# Side-chain replacements in a nanobody modelled against an HNH endonuclease

The starting design was a 121-residue nanobody (VHH) set against a largely helical surface of an HNH endonuclease. All structures and binding outcomes described here were computed, and none was confirmed by experiment.

Target sequence: MKQCKTCLDVKPLSEFYTNGKQPSGKQKFKPSCMICEENDRRSFVEEKRRILSEMFGDSCSVCGYDRCSAALEFHHVDPSVKEIKPSSLINNFSSIERMLAEVDKCILVCANCHREIHACVV

Starting nanobody: QVQLVESGGGLVQPGGSLRLSCAASGIDFIEYSAGWYRQAPGKQRELVARSYLNGFIYYADSVKGRFTISRDNDKSTVYLQMNSLKPEDTAVYYCNIGGSGYSYGPAFDSWGQGTQVTVSS

Here is the predicted structure of the unmutated complex.
């Protein structure tokens, strides 16, 4: 049994992610339970998405498409300076600074415009 | 050739103010975002504030409400007004101009040489 640092509930160790081992070889567990960890991740991802919406808006910068946000993608204007896909920095605990540094290299486009850019740009 | 010239650093007492300037030449300044970073001894460089072309401004939590970034496109200059300075703000401050803007021009990432800010009683 372990008390979750976030919700303060006492829970079985099976409700905590592992976090390495102590020098004694005893298993370490994260201080917050899995539910609280996932809620914290979700809240952080929501904050990142609010920042991105504020920065880029919610429509394709090429054609204005805005019917479904899931169809919008980041396109690196200069592919030679791409370090990572922006989606790899959004849905996790990656820092806001790292996310902003990568998306600063991008425009927001719909999937159709994105495919046209890649197919028609020589 | 891109050149960034920072100025405005110095020694100041806690609670004081400084205004940093970064004048850019050799680029079309209005096409790029611009920002300020700092590096304290033994620490990694960190983003302090950045002004994006669409009007979005980011501030690190440690400086919110105390620092204000602005830009003057006619002078190709980005500013950082630093108020209520604390000893923890002591660092070399670097100007960065880059990103890809709205044009199809090449992205780039250019840094100034840095200006020392020291906050000491």
């Amino acid at each position: 049994m372990k008390q979750c640092k976030t919700c303060l509930d006492v829970k079985p160790l099976s409700e905590f992610y592992t976090n390495g081992k102590q020098p004694s070889g005893k298993q370490k567990f994260k201080p917050s339970c899995m539910i609280c960890e996932e809620n914290d991740r979700r809240s952080f991802v929501e904050e990142k998405r609010r920042i991105l919406s504020e920065m880029f808006g919610d429509s394709c910068s090429v054609c204005g498409y805005d019917r479904c946000s899931a169809a919008l993608e980041f396109h690196h204007v200069d592919p030679s300076v791409k370090e990572i896909k922006p989606s790899s920095l959004i849905n996790n605990f990656s820092s806001i600074e790292r996310m902003l540094a990568e998306v600063d290299k991008c425009i927001l486009v719909c999937a159709n415009c994105h495919r046209e850019i890649h197919a028609c740009v020589v | 050739q891109v050149q960034l010239v920072e100025s405005g650093g110095g020694l100041v007492q806690p609670g004081g103010s400084l205004r940093l300037s970064c004048a850019a030449s050799g680029i079309d300044f209005i096409e790029y975002s611009a920002g300020w970073y700092r590096q304290a001894p033994g620490k990694q460089r960190e983003l302090v504030a950045r002004s994006y072309l669409n009007g979005f401004i980011y501030y690190a939590d440690s400086v919110k409400g105390r620092f204000t970034i602005s830009r003057d496109n006619d002078k190709s200059t980005v500013y950082l007004q630093m108020n209520s300075l604390k000893p923890e703000d002591t660092a070399v401050y670097y100007c960065n101009i880059g990103g890809s803007g709205y044009s199809y021009g090449p992205a780039f990432d250019s840094w100034g040489q840095g200006t020392q800010v020291t906050v000491s009683s």

Residues are numbered sequentially along each chain, without an antibody numbering scheme. In the binder's CDR2, Tyr52, Asn54, Phe56 and Tyr58 lay against helical target residues, notably Ile51, Met55, Ile96 and Leu100. The target's Asp104 formed a salt bridge with binder Arg50 and a hydrogen bond with Ser33 of CDR1, while framework Leu47 met target Glu97. Each variant was compared with the parent sequence, meaning the best design up to that point.

## Y52N+S100V

The predicted binding outcome for Y52N+S100V was a loss. Binder Tyr52 had rested on target Met55 and Asp104, while Ser100 in CDR3 had only grazed target Val77 and residues 104 to 106. The variant had no reliable placement. Removing the ring or adding a branched valine could each have been responsible.

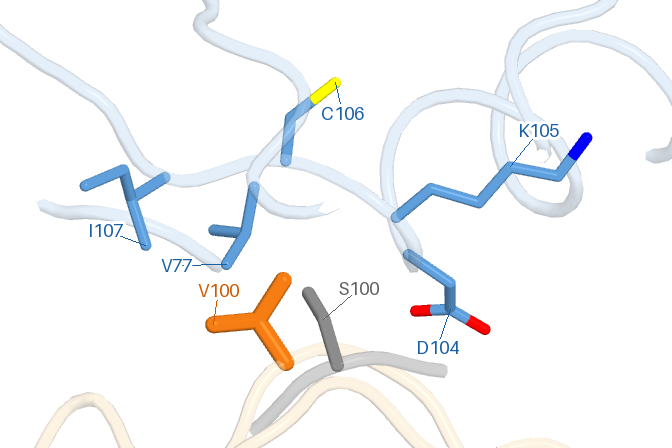
S100V beside target Val77, Asp104, Lys105 and Cys106, with the old side chain gray, the new one orange and the target blue. These views use one predicted model apiece and draw its polar contacts as dashes; a bond that most other predictions lack is treated as absent in the text.

## F56P+Y58L

In silico, the affinity of F56P+Y58L declined relative to the parent sequence. Binder Phe56 had covered target Ile51, Glu54 and Met55, and Tyr58 had covered Ile96 and Leu100. No dependable complex emerged, perhaps because both replacements offered less surface and proline also constrained the backbone.

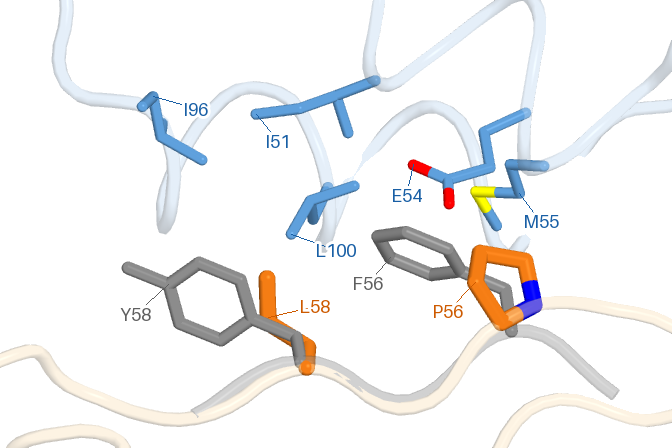
F56P+Y58L overlaid on the parent's pose, near target Ile51, Met55, Ile96 and Leu100.

## Y52H+F56N

For Y52H+F56N, predicted binding deteriorated. Both original CDR2 rings had touched the target's Met55, and the variant's position became uncertain. Smaller, more polar side chains plausibly made poor partners for a methionine.

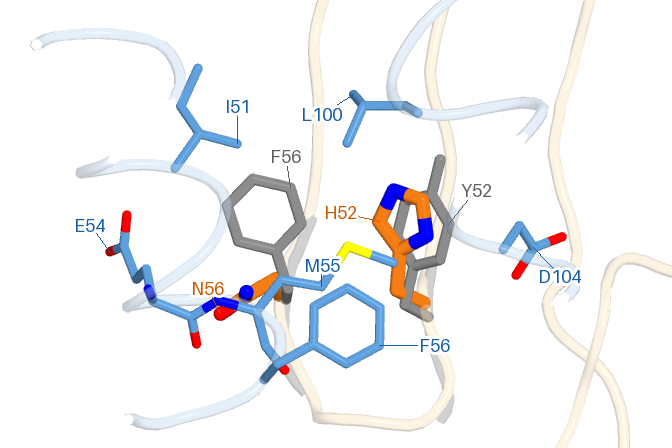
Y52H+F56N overlaid on the parent's pose, near target Ile51, Met55 and Asp104.

## F56L

With F56L alone, modelled binding dropped. Leucine preserved the nonpolar character of the binder side chain facing target Ile51, Glu54 and Met55, yet gave no well-defined complex. Hydrophobicity alone therefore seemed insufficient, and the ring's breadth or flatness probably mattered.

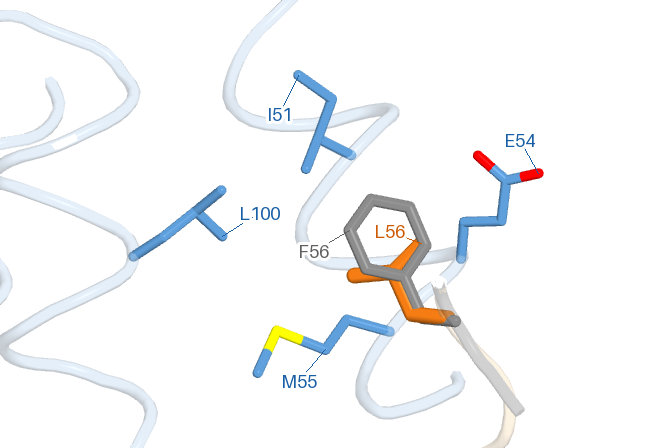
F56L overlaid on the parent's pose, near target Ile51, Glu54 and Met55.

## R50S+N54S

R50S+N54S yielded a looser predicted binder. Binder Arg50 had paired with target Asp104, and Asn54 had touched Met55 and hydrogen-bonded to its backbone. The variant could not be placed reliably. A short, neutral serine cannot form a salt bridge, a likely cost, although the replacements were not separated.

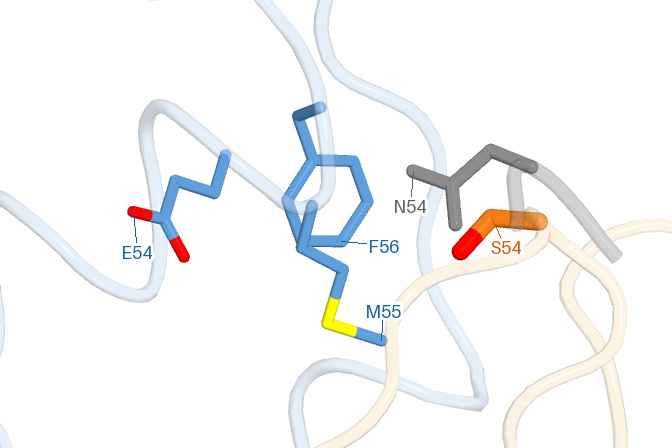
N54S beside target Glu54, Met55 and Phe56.

## N54I+F56Y

In N54I+F56Y, the computed association was weaker than in the parent sequence, and its geometry was uncertain. Isoleucine could not reproduce binder Asn54's hydrogen bond to target Met55, while tyrosine brought a hydroxyl to the ring beside target Ile51. Either might have been unfavorable.

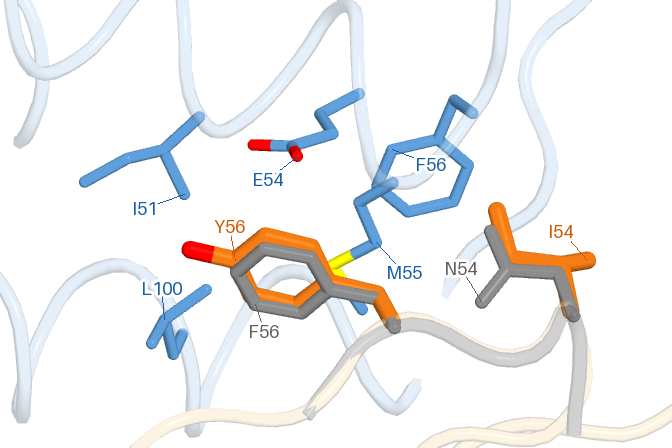
N54I+F56Y overlaid on the parent's pose, near target Ile51, Glu54 and Met55.

## S100A+Y104R

The predicted outcome for S100A+Y104R was a gain, and it became the parent sequence. Where binder Ser100 had made only glancing contact, Ala100 settled against target Val77 and Lys105 and formed a main-chain hydrogen bond with the backbone of target Asp104. Binder Tyr104 had brushed Val77, whereas Arg104 found no steady partner. The contacts suggested that a small methyl group let CDR3 seat more closely, but neither replacement was tested alone.

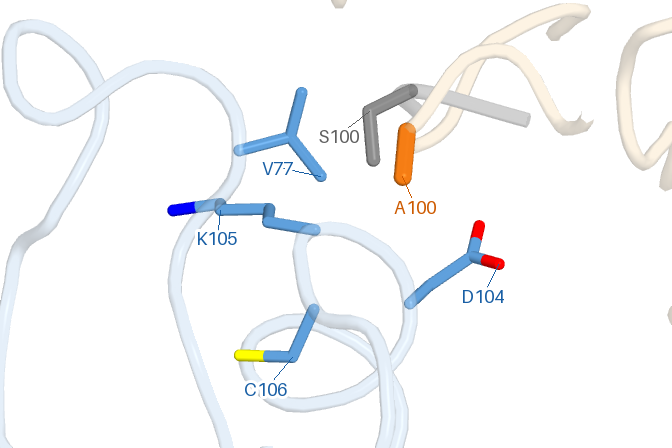
S100A beside target Val77, Asp104, Lys105 and Cys106.

## S33V+F56I

In silico, the affinity of S33V+F56I fell far below that of the parent sequence, with no trustworthy arrangement of the chains. Valine lacked the hydroxyl through which binder Ser33 had bonded to target Asp104. Isoleucine, like leucine earlier, probably could not match the ring's fit against target Ile51 and Met55.

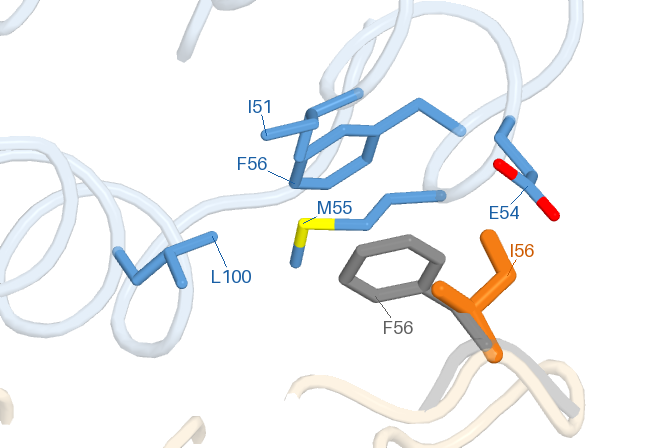
F56I overlaid on the parent's pose, near target Ile51, Glu54 and Met55.

## Y52H+F56T

For Y52H+F56T, expected binding deteriorated sharply. Binder Tyr52 by now touched target Leu100 as well as Met55 and Asp104, and binder Phe56 still covered Ile51, Glu54 and Met55. The variant lacked a settled position, again suggesting that smaller polar groups suited this patch poorly.

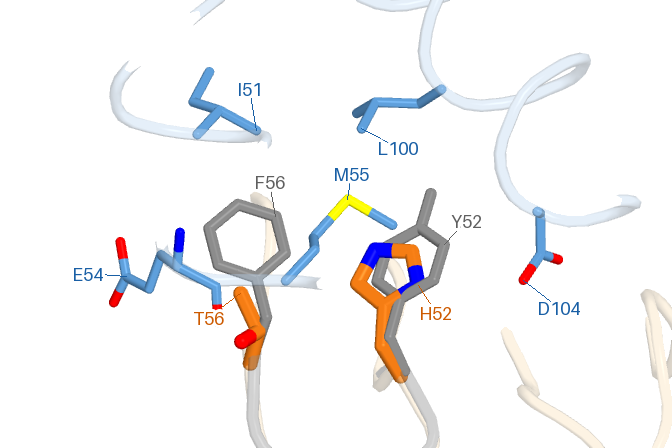
Y52H+F56T overlaid on the parent's pose, near target Ile51, Met55, Leu100 and Asp104.

## F56N

With F56N alone, modelled binding dropped steeply. No reliable complex remained once a short amide replaced the ring on target Ile51, Glu54 and Met55. This replacement, previously paired with Y52H, was thus damaging by itself, presumably because it gave up nonpolar packing.

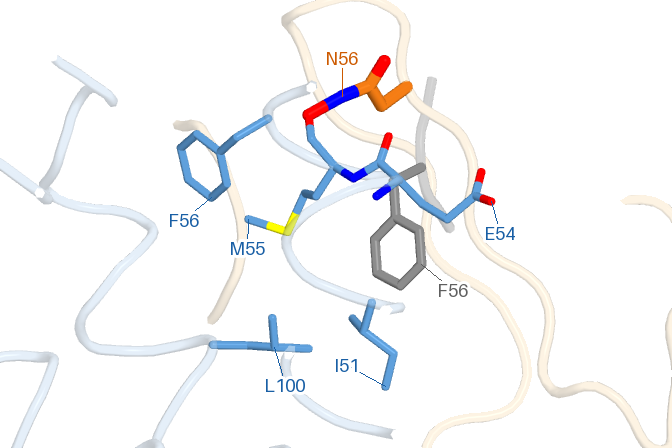
F56N beside target Ile51, Glu54, Met55 and Leu100.

## A107Y

A107Y yielded a tighter predicted binder and was carried forward. Ala107 in CDR3 had scarcely reached target Asp78, whereas tyrosine lay against Val77, Asp78, Val81 and Lys105. Its ring apparently filled unused space between the valines and the lysine's aliphatic stem. Elsewhere, binder Phe56 gained contact with target Leu100, and binder Ala100 with target Cys106.

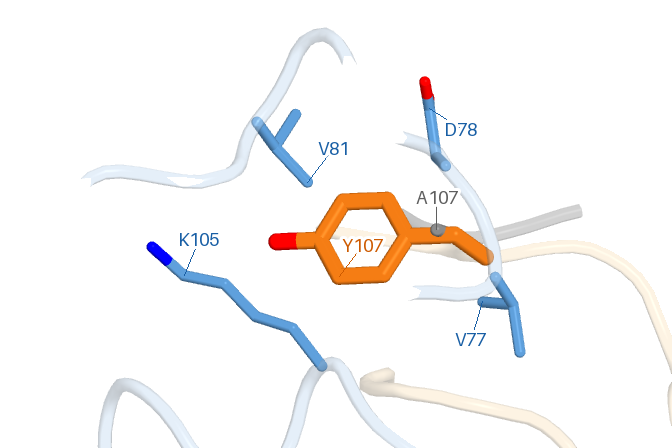
A107Y beside target Val77, Asp78, Val81 and Lys105.

## S33L+N54G

In S33L+N54G, the computed association was much weaker than in the parent sequence, and no orientation was dependable. Binder Ser33 and Asn54 had hydrogen-bonded to target Asp104 and the Met55 backbone, respectively. Leucine put nonpolar bulk beside a carboxylate and glycine removed a side chain altogether, so either could have contributed.

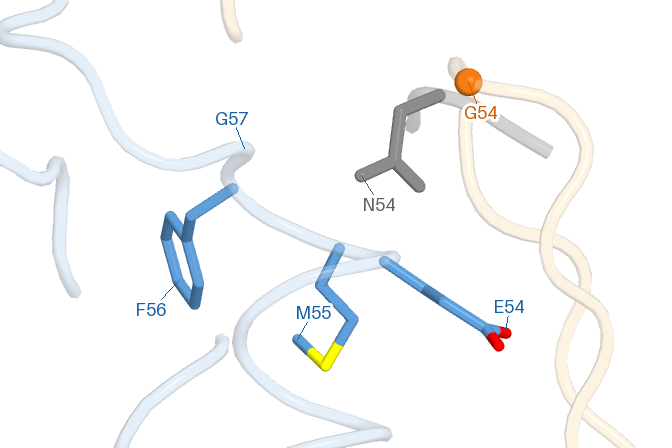
N54G beside target Glu54, Met55, Phe56 and Gly57.

## N54Y+A100H

The predicted outcome for N54Y+A100H was a large loss. Binder Asn54 had bonded to the target's Met55 backbone, and Ala100 had nestled against Val77, Lys105 and Cys106. The variant could not be positioned with confidence. Histidine may have been too bulky for that close approach, although the tyrosine's effect remained unknown.

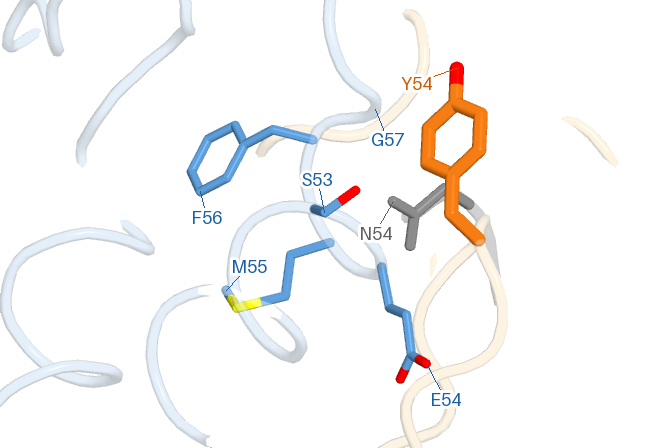
N54Y beside target Glu54, Met55, Phe56 and Gly57.

## L53G+F56A

In silico, the affinity of L53G+F56A declined greatly. Binder Ala56 still touched target Glu54 and Met55 but no longer reached Ile51 or Leu100. Gly53 had no steady contact where leucine had skimmed Met55, and binder Tyr107 lost target Asp78. The missing ring was the likelier cause, though glycine may also have loosened CDR2.

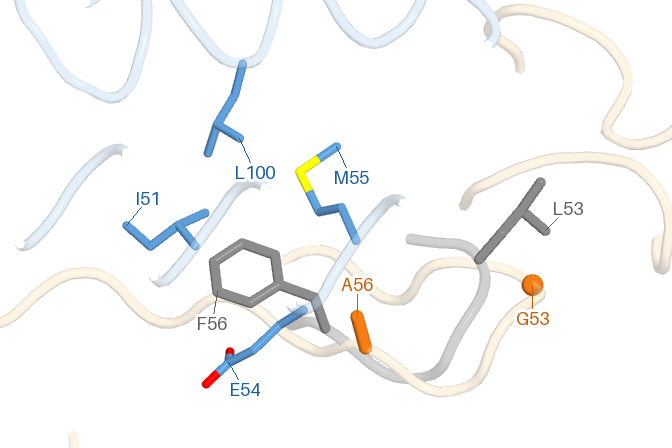
L53G+F56A beside target Ile51, Glu54, Met55 and Leu100.

## S33T+N54R

For S33T+N54R, predicted binding improved, and both replacements were retained. Binder Thr33 kept the hydrogen bond to target Asp104 and also packed against it, plausibly through its extra methyl group. Arg54 lay along target Met55 without asparagine's backbone hydrogen bond, which was evidently dispensable here. Binder Leu53 also gained contact with the target's Phe56. The improvement could not be assigned to either replacement alone.

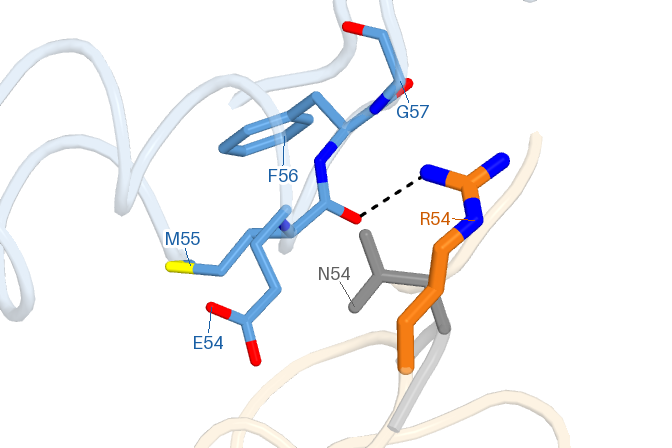
N54R beside target Glu54, Met55, Phe56 and Gly57.

## R50Y+Y107N

With R50Y+Y107N, modelled binding dropped heavily, leaving no convincing complex. Tyrosine lacked the charge with which binder Arg50 had engaged target Asp104. Asparagine was probably too small and polar to replace the ring spanning target Val77, Asp78, Val81 and Lys105.

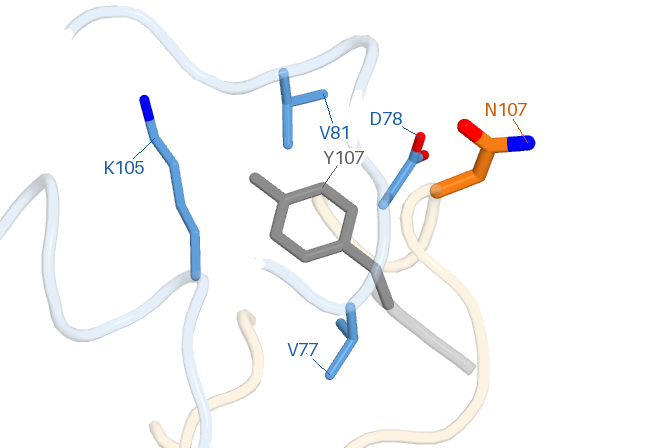
Y107N overlaid on the parent's pose, near target Val77, Asp78, Val81 and Lys105.

## Y52E+Y107R

Y52E+Y107R yielded a far looser predicted binder, whose placement was uncertain. Glutamate put a negative charge where binder Tyr52 had met target Met55, Leu100 and the acidic Asp104. Arginine replaced the CDR3 ring beside the target's valines and positively charged Lys105. Repulsion and lost packing were plausible at both sites.

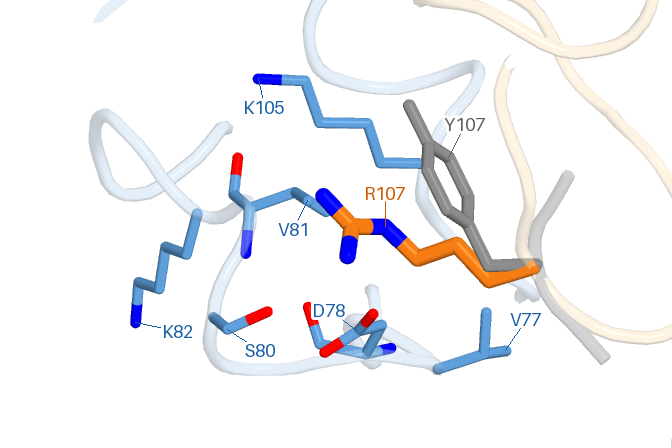
Y107R overlaid on the parent's pose, near target Val77, Asp78, Val81 and Lys105.

## The resulting design

The best design carried S33T+N54R+S100A+Y104R+A107Y. Its predicted binding was far better than that of the starting nanobody, and its interface was modelled with confidence. In this complex, binder Arg104 also rested on target Val62 and Ile107.

Final sequence: QVQLVESGGGLVQPGGSLRLSCAASGIDFIEYTAGWYRQAPGKQRELVARSYLRGFIYYADSVKGRFTISRDNDKSTVYLQMNSLKPEDTAVYYCNIGGAGYSRGPYFDSWGQGTQVTVSS

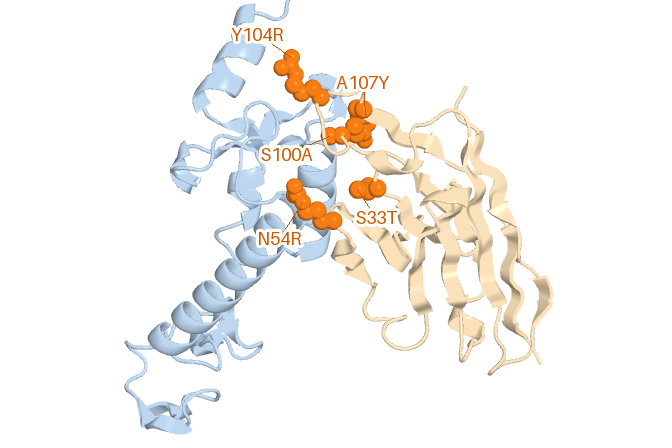
The whole final complex, with the target pale blue, the binder pale orange and side chains differing from the start as orange spheres.

## What the predictions favored

Over the target's Ile51, Met55, Ile96 and Leu100, the predictions favored aromatic binder residues: Tyr52, Phe56 and Tyr58. The evidence was strongest for Phe56, where both leucine and asparagine were unfavorable on their own. At the edge of this patch, binder Leu53 and Arg54 supplied further packing on Met55.

At target Asp104, the favored partners were a positive charge at binder position 50 and a small hydroxyl-bearing residue at 33. Around target Val77 and Lys105, the predictions favored a compact alanine at binder position 100 and a tyrosine at 107, the only replacement that improved modelled binding in isolation.

The changes to avoid were shrinking or charging the interface rings, removing the polar partners of target Asp104, and adding bulk at binder position 100. Apart from those concerning Phe56, these cautions rested on paired replacements and were correspondingly less certain.